Designing a minibinder against a mannose-6-phosphate isomerase domain

A surface built largely from β-strands poses a particular chemical problem. Its leucines, isoleucines and tyrosines offer nonpolar area to bury, but charged side chains and backbone groups lie among them, and any polar group that a binder shields from water needs a new partner. The site considered here belongs to a mannose-6-phosphate isomerase type II C-terminal domain-containing protein from Thermoprotei. All structures and outcomes below are computed predictions, and experiments might give different answers.

The target sequence is: MIPRRIIDQAAKVSFSGDFIVFELYRKFIKRKRSLRINSIIIKPGKKIERNIERNYEHIYYVVEGVGKVECPELGKTMLLEPLLLMYIPVALKHTITNTGTTNLHIIDLILVG

The starting minibinder, 90 residues long, is: MKKFKTEEELIEEISKIIEEGVKELKEKKKKGKKITADDLVKFIERLLKPQRKFYKNNKNNKDGQFFASKISKEKIEEAIEKFLEEIIKQ

Computed backbone of the complex, before any changes:
């Protein structure tokens, strides 16, 4: 389980009344590459739209909660459950929805470049 | 094992990569060495590569999976959470 104290100390990099994205770790690497690790917390019944940008691919890891990822371009919906690992390729637009009654907490692993 | 055309084969490869990453983390800690950003980048690149390949091979196949999804709870809990916790704690 990811310690809550790490999340509580992290800087908020995106937020609304529906969700919060915390930056847990960022490291610039040679030649325009960077590693980012974010925590995404989505309130019950709420959603976040992702991957509008072309050069981001993601590995999602579901820490707690339940939900779904909808990919209109592929006509696919994937259910989210705790401890699920999921790959999202670059430029694949998708929406993450919390379908549960508690927060949906996802770790987002991003390697840019 | 030599084919990444099924979800089960992808999950086995990812589980192996996670187990190897945890082993490397434990070995460095035992030797008193720091976990570096390069270590984490290499780990994440190893996780991305088979999933990217699986997606490319299966994105037009209705019976195929383009998302890598189901990994055993024990492997995920031990590997990813511990690895991230150690990296972030430093």
């Amino acid at each position: 389980m990811i310690p809550r104290r790490i999340i509580d100390q992290a800087a908020k990099v995106s937020f609304s009344g529906d969700f919060i994205v915390f930056e847990l770790y960022r490291k610039f690497i040679k030649r325009k590459r960077s590693l980012r690790i974010n925590s995404i917390i989505i309130k019950p019944g709420k959603k976040i739209e992702r991957n509008i940008e072309r050069n981001y691919e993601h590995i999602y890891y579901v820490v707690e909660g339940v939900g779904k990822v909808e990919c209109p371009e592929l006509g696919k919906t994937m259910l989210l459950e705790p401890l699920l690992l999921m790959y999202i390729p670059v430029a694949l637009k998708h929406t993450i929805t919390n379908t549960g009654t508690t927060n949906l907490h996802i770790i987002d692993l991003i390697l840019v470049g | 094992m030599k084919k990444f055309k099924t979800e089960e084969e992808l999950i086995e490869e990812i589980s192996k990569i996670i187990e190897e990453g945890v082993k490397e983390l434990k070995e460095k800690k035992k030797k008193g060495k720091k976990i570096t950003a390069d270590d984490l980048v290499k780990f994440i690149e190893r996780l991305l590569k088979p999933q990217r390949k699986f997606y490319k091979n299966n994105k037009n196949n209705k019976d195929g999976q383009f998302f890598a999804s189901k990994i055993s709870k024990e492997k995920i809990e031990e590997a990813i959470e511990k690895f991230l916790e150690e990296i972030i704690k430093q």

In the starting model, the binder's second helix lies across target residues including L35, I59 and Y87. A short binder strand pairs with the target backbone at L85, and the third helix covers target Y61 and the N-terminal region. Each candidate carries one or more binder mutations and is compared with the baseline, the best design up to that point.

The first candidate, L48F, is predicted to bind better. From the second helix, leucine touches target E57, I59, Y87 and L111. Phenylalanine keeps these neighbors and also reaches target H58, L109 and I110, which suggests that the larger, flat ring fills space that leucine leaves open. Binder I76 loses contact with target L83, but the candidate becomes the baseline.

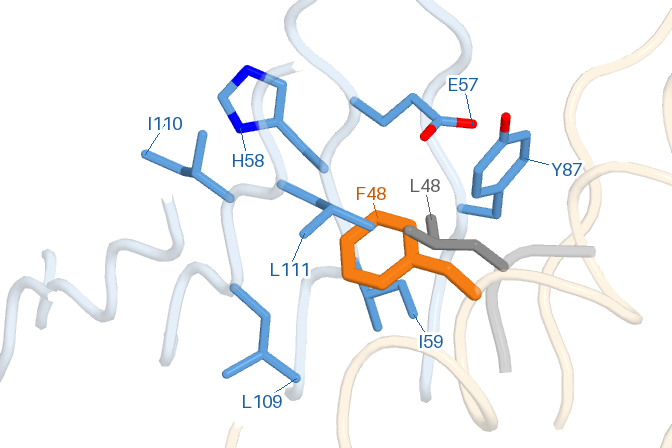
Binder mutation L48F among target residues including E57, I59, Y87 and L111, with the old side chain gray, the new one orange and the target's residues blue. Each close-up shows one of several predicted models, with close polar atoms joined by dashes; only those that persist from model to model count as bonds in the text.

V41S leaves predicted affinity about the same. Valine, earlier in that helix, rests against target I29, whereas serine only grazes target K27, I29 and L35. The nonpolar contact therefore seems to contribute little, and the baseline stays.

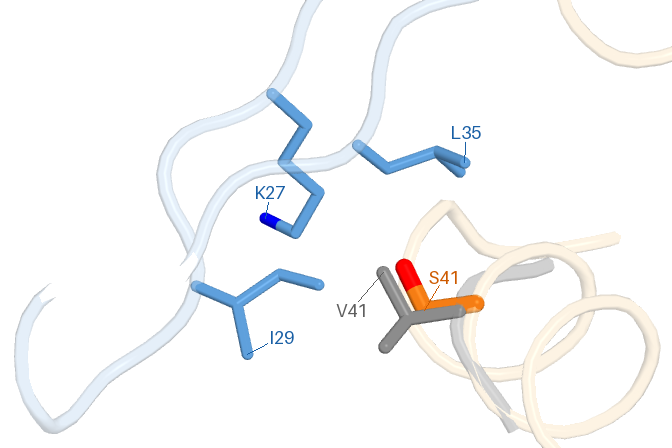
V41S beside target K27, I29 and L35.

Y55F with I76Y also ranks level with the baseline. Phenylalanine 55 covers target Y87 and P89 as tyrosine does, so the hydroxyl appears dispensable. In the third helix, tyrosine 76 takes over isoleucine's contacts with target Y61 and L85, while binder I80 slips off Y61. Neither mutation is kept.

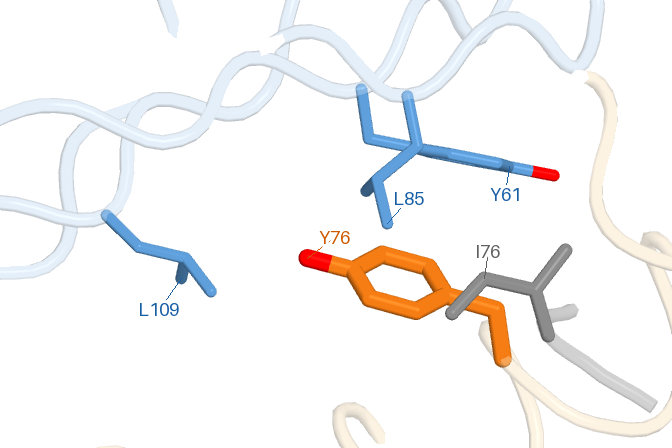
I76Y near target Y61, L85 and L109.

R52W with I71Y is predicted to bind far worse. In the baseline, R52 of the second helix forms a salt bridge with target E57, and I71 of the strand lies against target L85. Tryptophan cannot pair with that charge, and tyrosine may crowd the strand. The candidate cannot be placed reliably on the target, however, so both explanations remain conjecture.

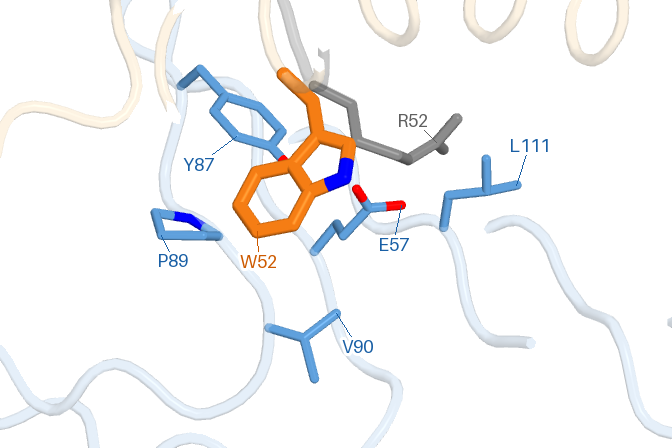
R52W near target E57, Y87 and P89, with the variant laid onto the baseline's pose.

F48L with K70D comes out behind in the prediction. Leucine retains only target I59, Y87 and L111 of the ring's neighbors. On the strand, K70 has a salt bridge with target E81, whereas aspartate, which shares the glutamate's charge, finds no lasting partner. Undoing L48F could account for the decline, so the cost of losing the salt bridge is unknown.

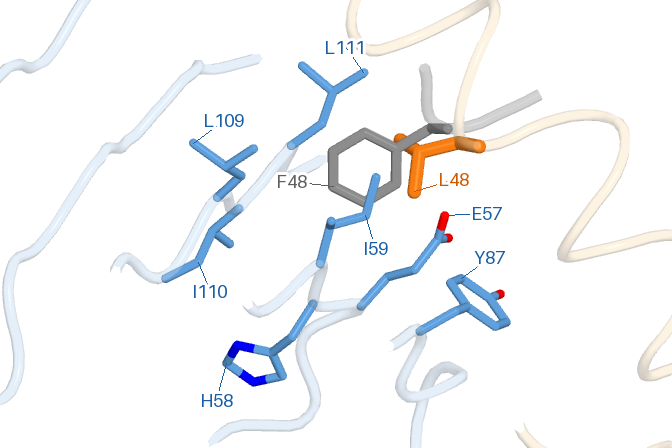
F48L among target E57, I59, Y87, L109 and L111.

L84M makes no appreciable difference to predicted binding. In the third helix, leucine contacts target I2 and I37, and the more flexible methionine turns to target L24 and Y25. One nonpolar patch is apparently traded for a comparable one, and leucine stays.

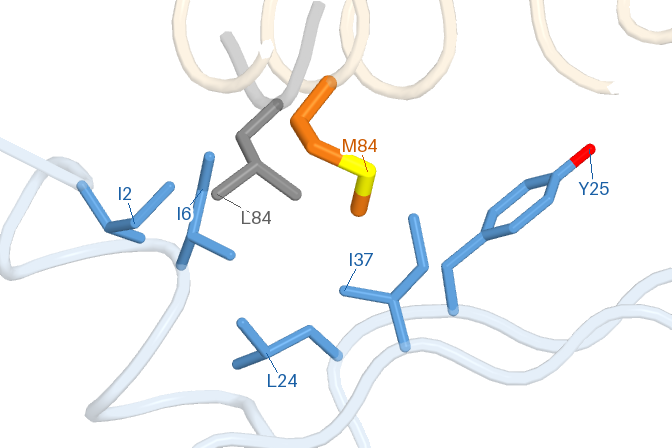
L84M among target I2, L24, Y25 and I37.

With F67L, the ranking is again essentially unchanged. Either residue at this strand position makes a backbone hydrogen bond to the backbone of target Y87. Such a bond needs no aromatic ring, which probably explains the tolerance.

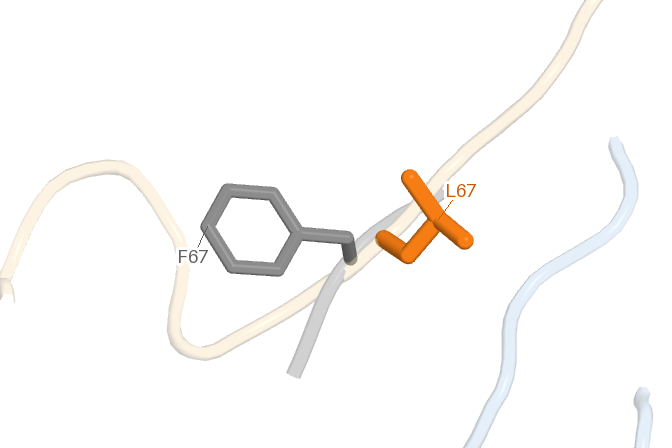
F67L, with no target residue close enough to be drawn.

Predicted affinity holds steady with E85L. The glutamate, in the third helix, leans on target P3, while leucine meets target I6 instead. A more hydrophobic side chain brings no evident benefit here and is not adopted.

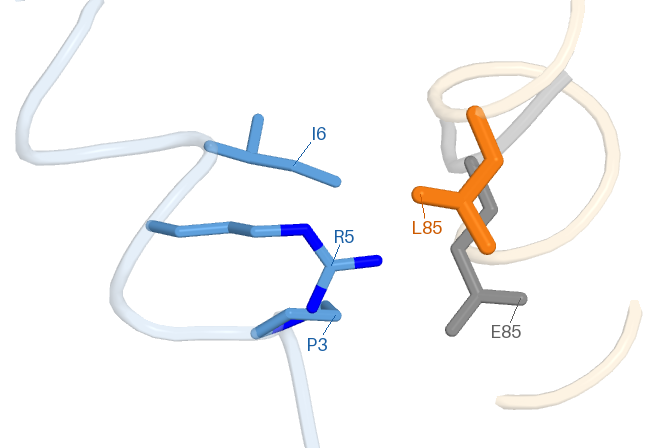
E85L near target P3, R5 and I6.

A37K with Q51R is predicted to diminish binding greatly. Both lie in the second helix. Alanine 37 touches target K27, and lysine adds target Y25 while placing a positive charge beside K27. Glutamine 51 touches target Y87, and arginine extends to target I59 and L85. Charge repulsion at the first position or charge burial at the second could outweigh the wider contact, but the pair does not separate them.

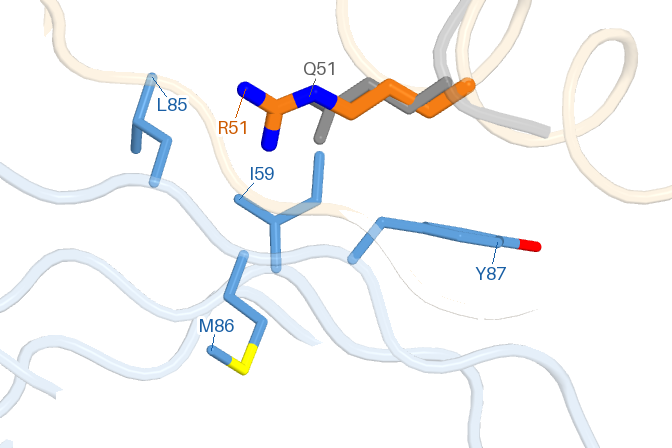
Q51R beside target I59, L85, M86 and Y87.

F48K with S69G ranks worse. Lysine gains a salt bridge with target E57 and a hydrogen bond to the backbone of target L111, but gives up the ring's packing against target H58, Y87, L109 and I110. Glycine 69 preserves the backbone pairing with target L85, though it may loosen the strand. The new polar bonds seem a poor exchange for aromatic packing, although glycine may share the responsibility.

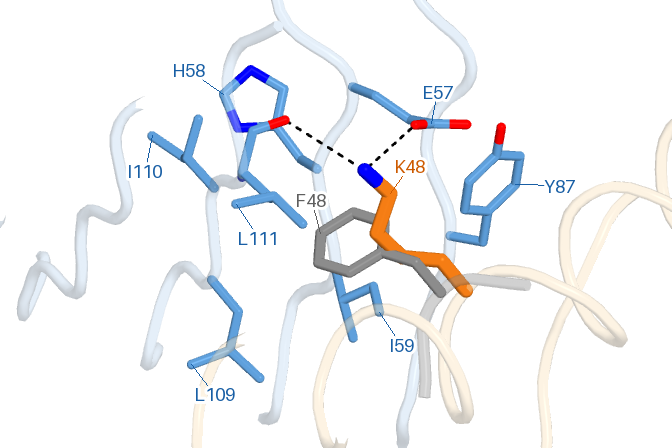
F48K among target E57, I59, Y87, L109 and L111.

V41I with K73R is predicted to bind about as well as the baseline. Isoleucine meets target I29 just as valine does, and in the loop after the strand, arginine replaces lysine against target L83. These conservative exchanges find no new partners and are not retained.

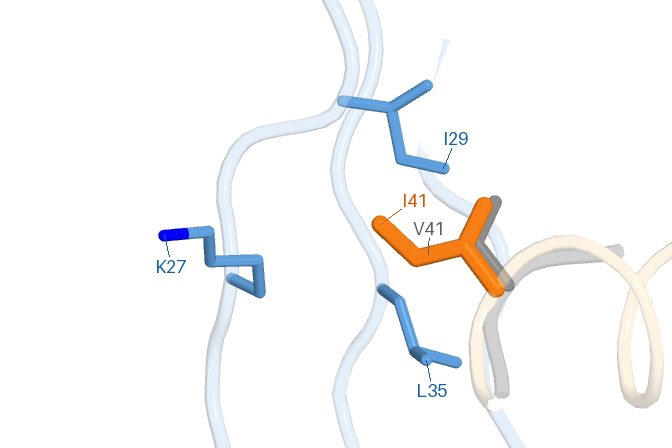
V41I beside target K27, I29 and L35.

E77F neither gains nor loses ground in the prediction. The glutamate, in the third helix, hydrogen-bonds to the backbone of target M1, whereas phenylalanine lies against target M1, Y61 and L83. The added packing may simply offset the lost bond, and glutamate remains.

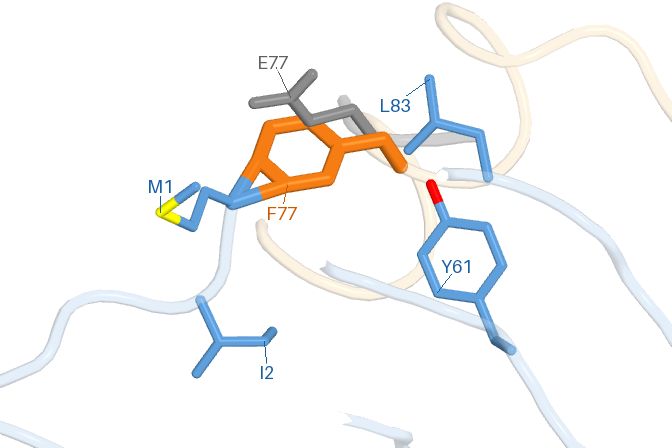
E77F near target M1, I2, Y61 and L83.

I80M with I87L, both in the third helix, has little effect on predicted affinity. Position 80 shifts from target Y61 to target I37, which binder L84 ceases to touch, and position 87 stays on target Y25. This face seems to accept several arrangements of nonpolar side chains, so far without favoring any over the baseline.

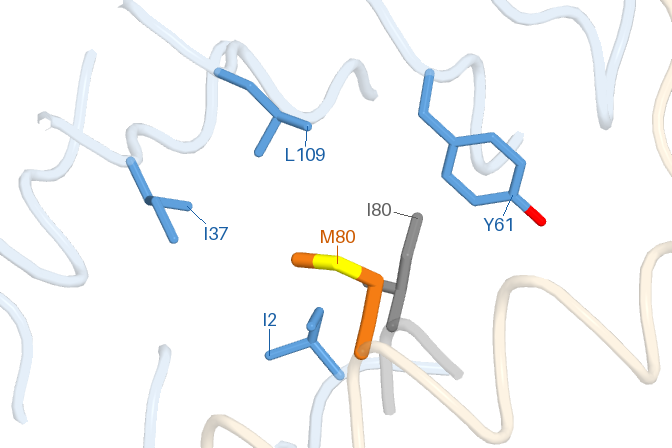
I80M among target I2, I37, Y61 and L109.

E81D likewise ranks alongside the baseline. The shorter acid in the third helix keeps the hydrogen bonds to the backbone of target M1 and I2 and adds packing on I2, while binder E85 leaves target P3. Either carboxylate appears to serve, and the mutation is set aside.

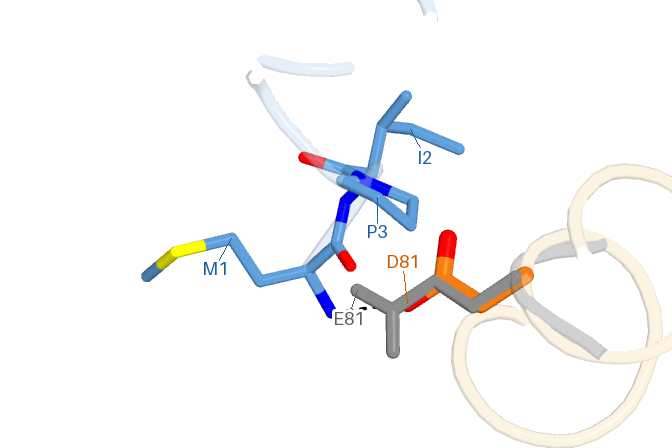
E81D beside target M1, I2 and P3.

For F48L with E81K, predicted affinity is lower. Leucine again falls short of target H58, L109 and I110. Lysine 81, which cannot accept hydrogen bonds as a carboxylate does, leaves the backbone of target M1 and I2 and touches target P3. Since leucine alone already ranks below phenylalanine, the lysine's own effect is uncertain.

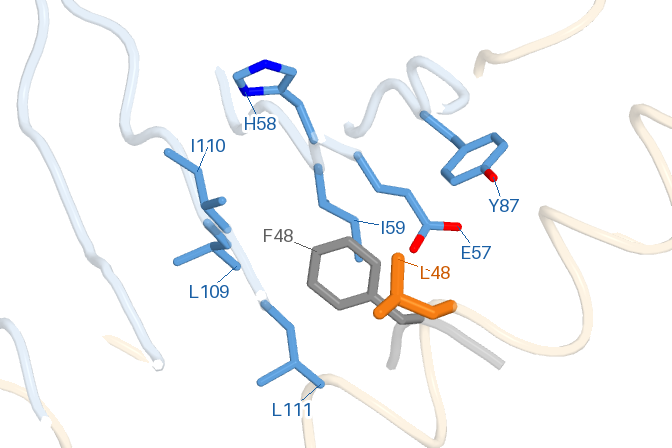
F48L near target H58, I59, Y87, L109 and I110.

F48L with A68Y is also predicted to bind worse. On the strand, tyrosine adds target L84 to alanine's contact with target M86, while position 48 again loses target H58, L109 and I110. Whatever the tyrosine contributes, it does not appear to compensate for the missing phenylalanine.

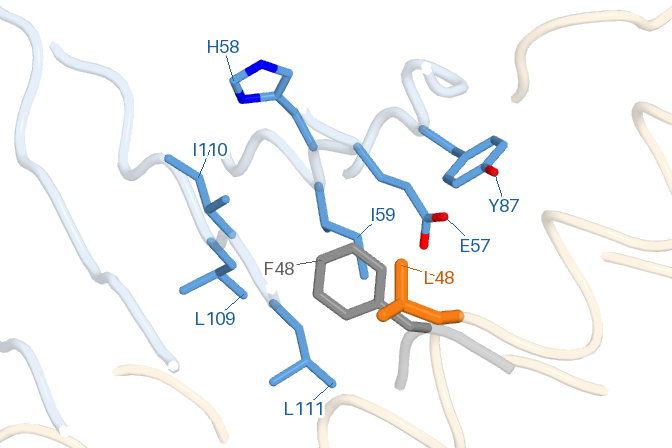
F48L with target E57, H58, I59, L109 and L111.

Q51F with S69V is predicted to boost binding. Where glutamine touches only target Y87, phenylalanine also covers target I59 and L85, and binder L47 comes against I59 too. Arginine reached the same residues in a candidate that ranked far worse, which suggests that this patch suits an uncharged ring. Valine keeps the backbone bond to target L85, and its β-branched shape generally favors strands. Either mutation may be responsible, and both enter the baseline.

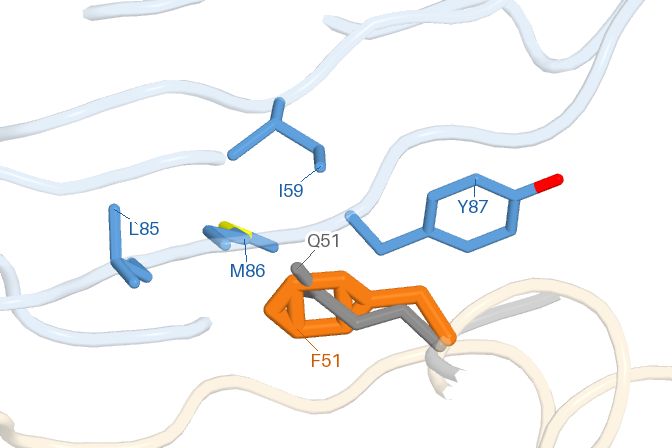
Q51F beside target I59, L85, M86 and Y87.

L25M with L40K comes out ahead in the prediction. Position 25, in the first helix, has no persistent target contact with either residue. In the second helix, leucine 40 touches target Y25 and L35, but lysine keeps only Y25. Elsewhere, binder V41 gains target L35 and binder R52 settles against target E57 and Y87, while binder K70, K73 and I76 lose packing contacts. These mixed changes do not clearly explain the improvement. Both mutations are carried forward.

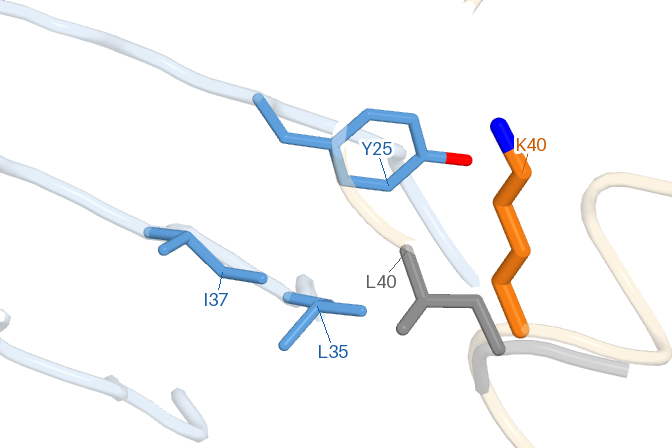
L40K near target Y25, L35 and I37.

E81D with I88L ranks worse than this baseline. Aspartate trades the hydrogen bond to the backbone of target M1 for one to target Y61. At the end of the third helix, leucine 88 adds target I2 and I6 to isoleucine's contacts with target L24 and I37. However, binder R52 loses its packing on target E57 and Y87, and binder L84 leaves target L109, so the local gain may disturb the wider fit. The earlier neutral result for E81D points toward I88L, but it comes from a different baseline.

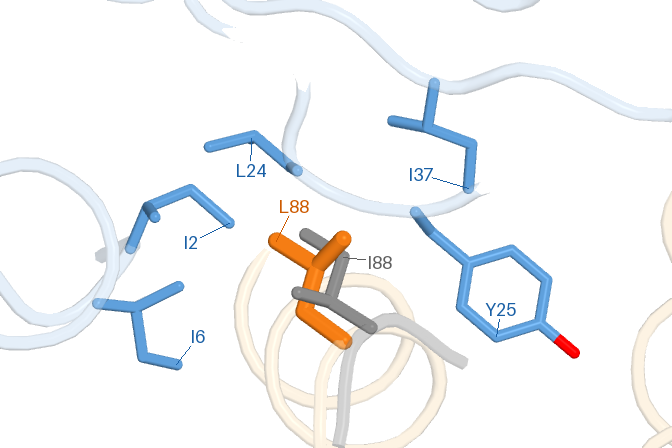
I88L among target I2, I6, L24, Y25 and I37.

The best design overall thus carries L25M, L40K, L48F, Q51F and S69V. It is predicted to bind far better than the starting design, and its interface is modelled with confidence.

Its sequence is: MKKFKTEEELIEEISKIIEEGVKEMKEKKKKGKKITADDKVKFIERLFKPFRKFYKNNKNNKDGQFFAVKISKEKIEEAIEKFLEEIIKQ

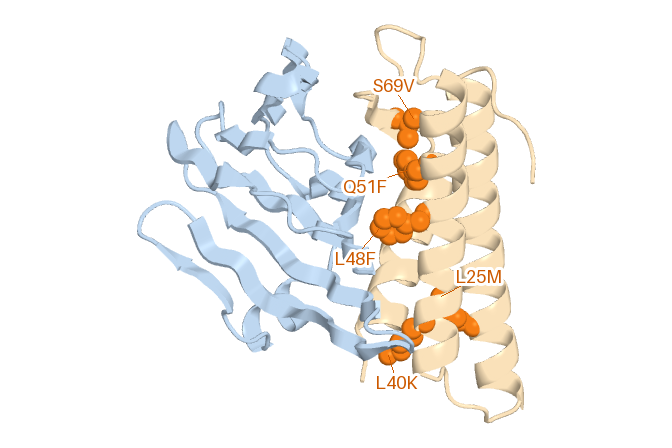
The whole final complex, with the target pale blue, the binder pale orange and side chains that differ from the start as orange spheres.

The predictions favor aromatic packing from the second helix onto the target surface around I59 and Y87. The clearest case is binder F48, which reaches target L109 and L111, and every candidate with leucine or lysine there ranks worse. Binder F51 extends this cover to target L85, though its benefit is seen only together with V69. Around these rings, the favored design keeps a positive side chain at binder 52 for target E57, and a strand whose residues 69 and 71 pair with the backbone of target L85 and L83. Binder F66 lies against target L74, M78 and M86, and binder E45 forms a salt bridge with target R33, although neither is tested by mutation.

The third helix supplies nonpolar side chains for target I2, L24, I37 and Y61 and an acid for the backbone of target M1, but no substitution there raises predicted affinity. The predictions argue most strongly against adding positive charges at binder 37 and 51 together, and against placing bulky aromatics at binder 52 and 71 together. They also caution against judging a mutation by its extra contacts alone, since wider packing accompanies both better and worse predicted binding on this target.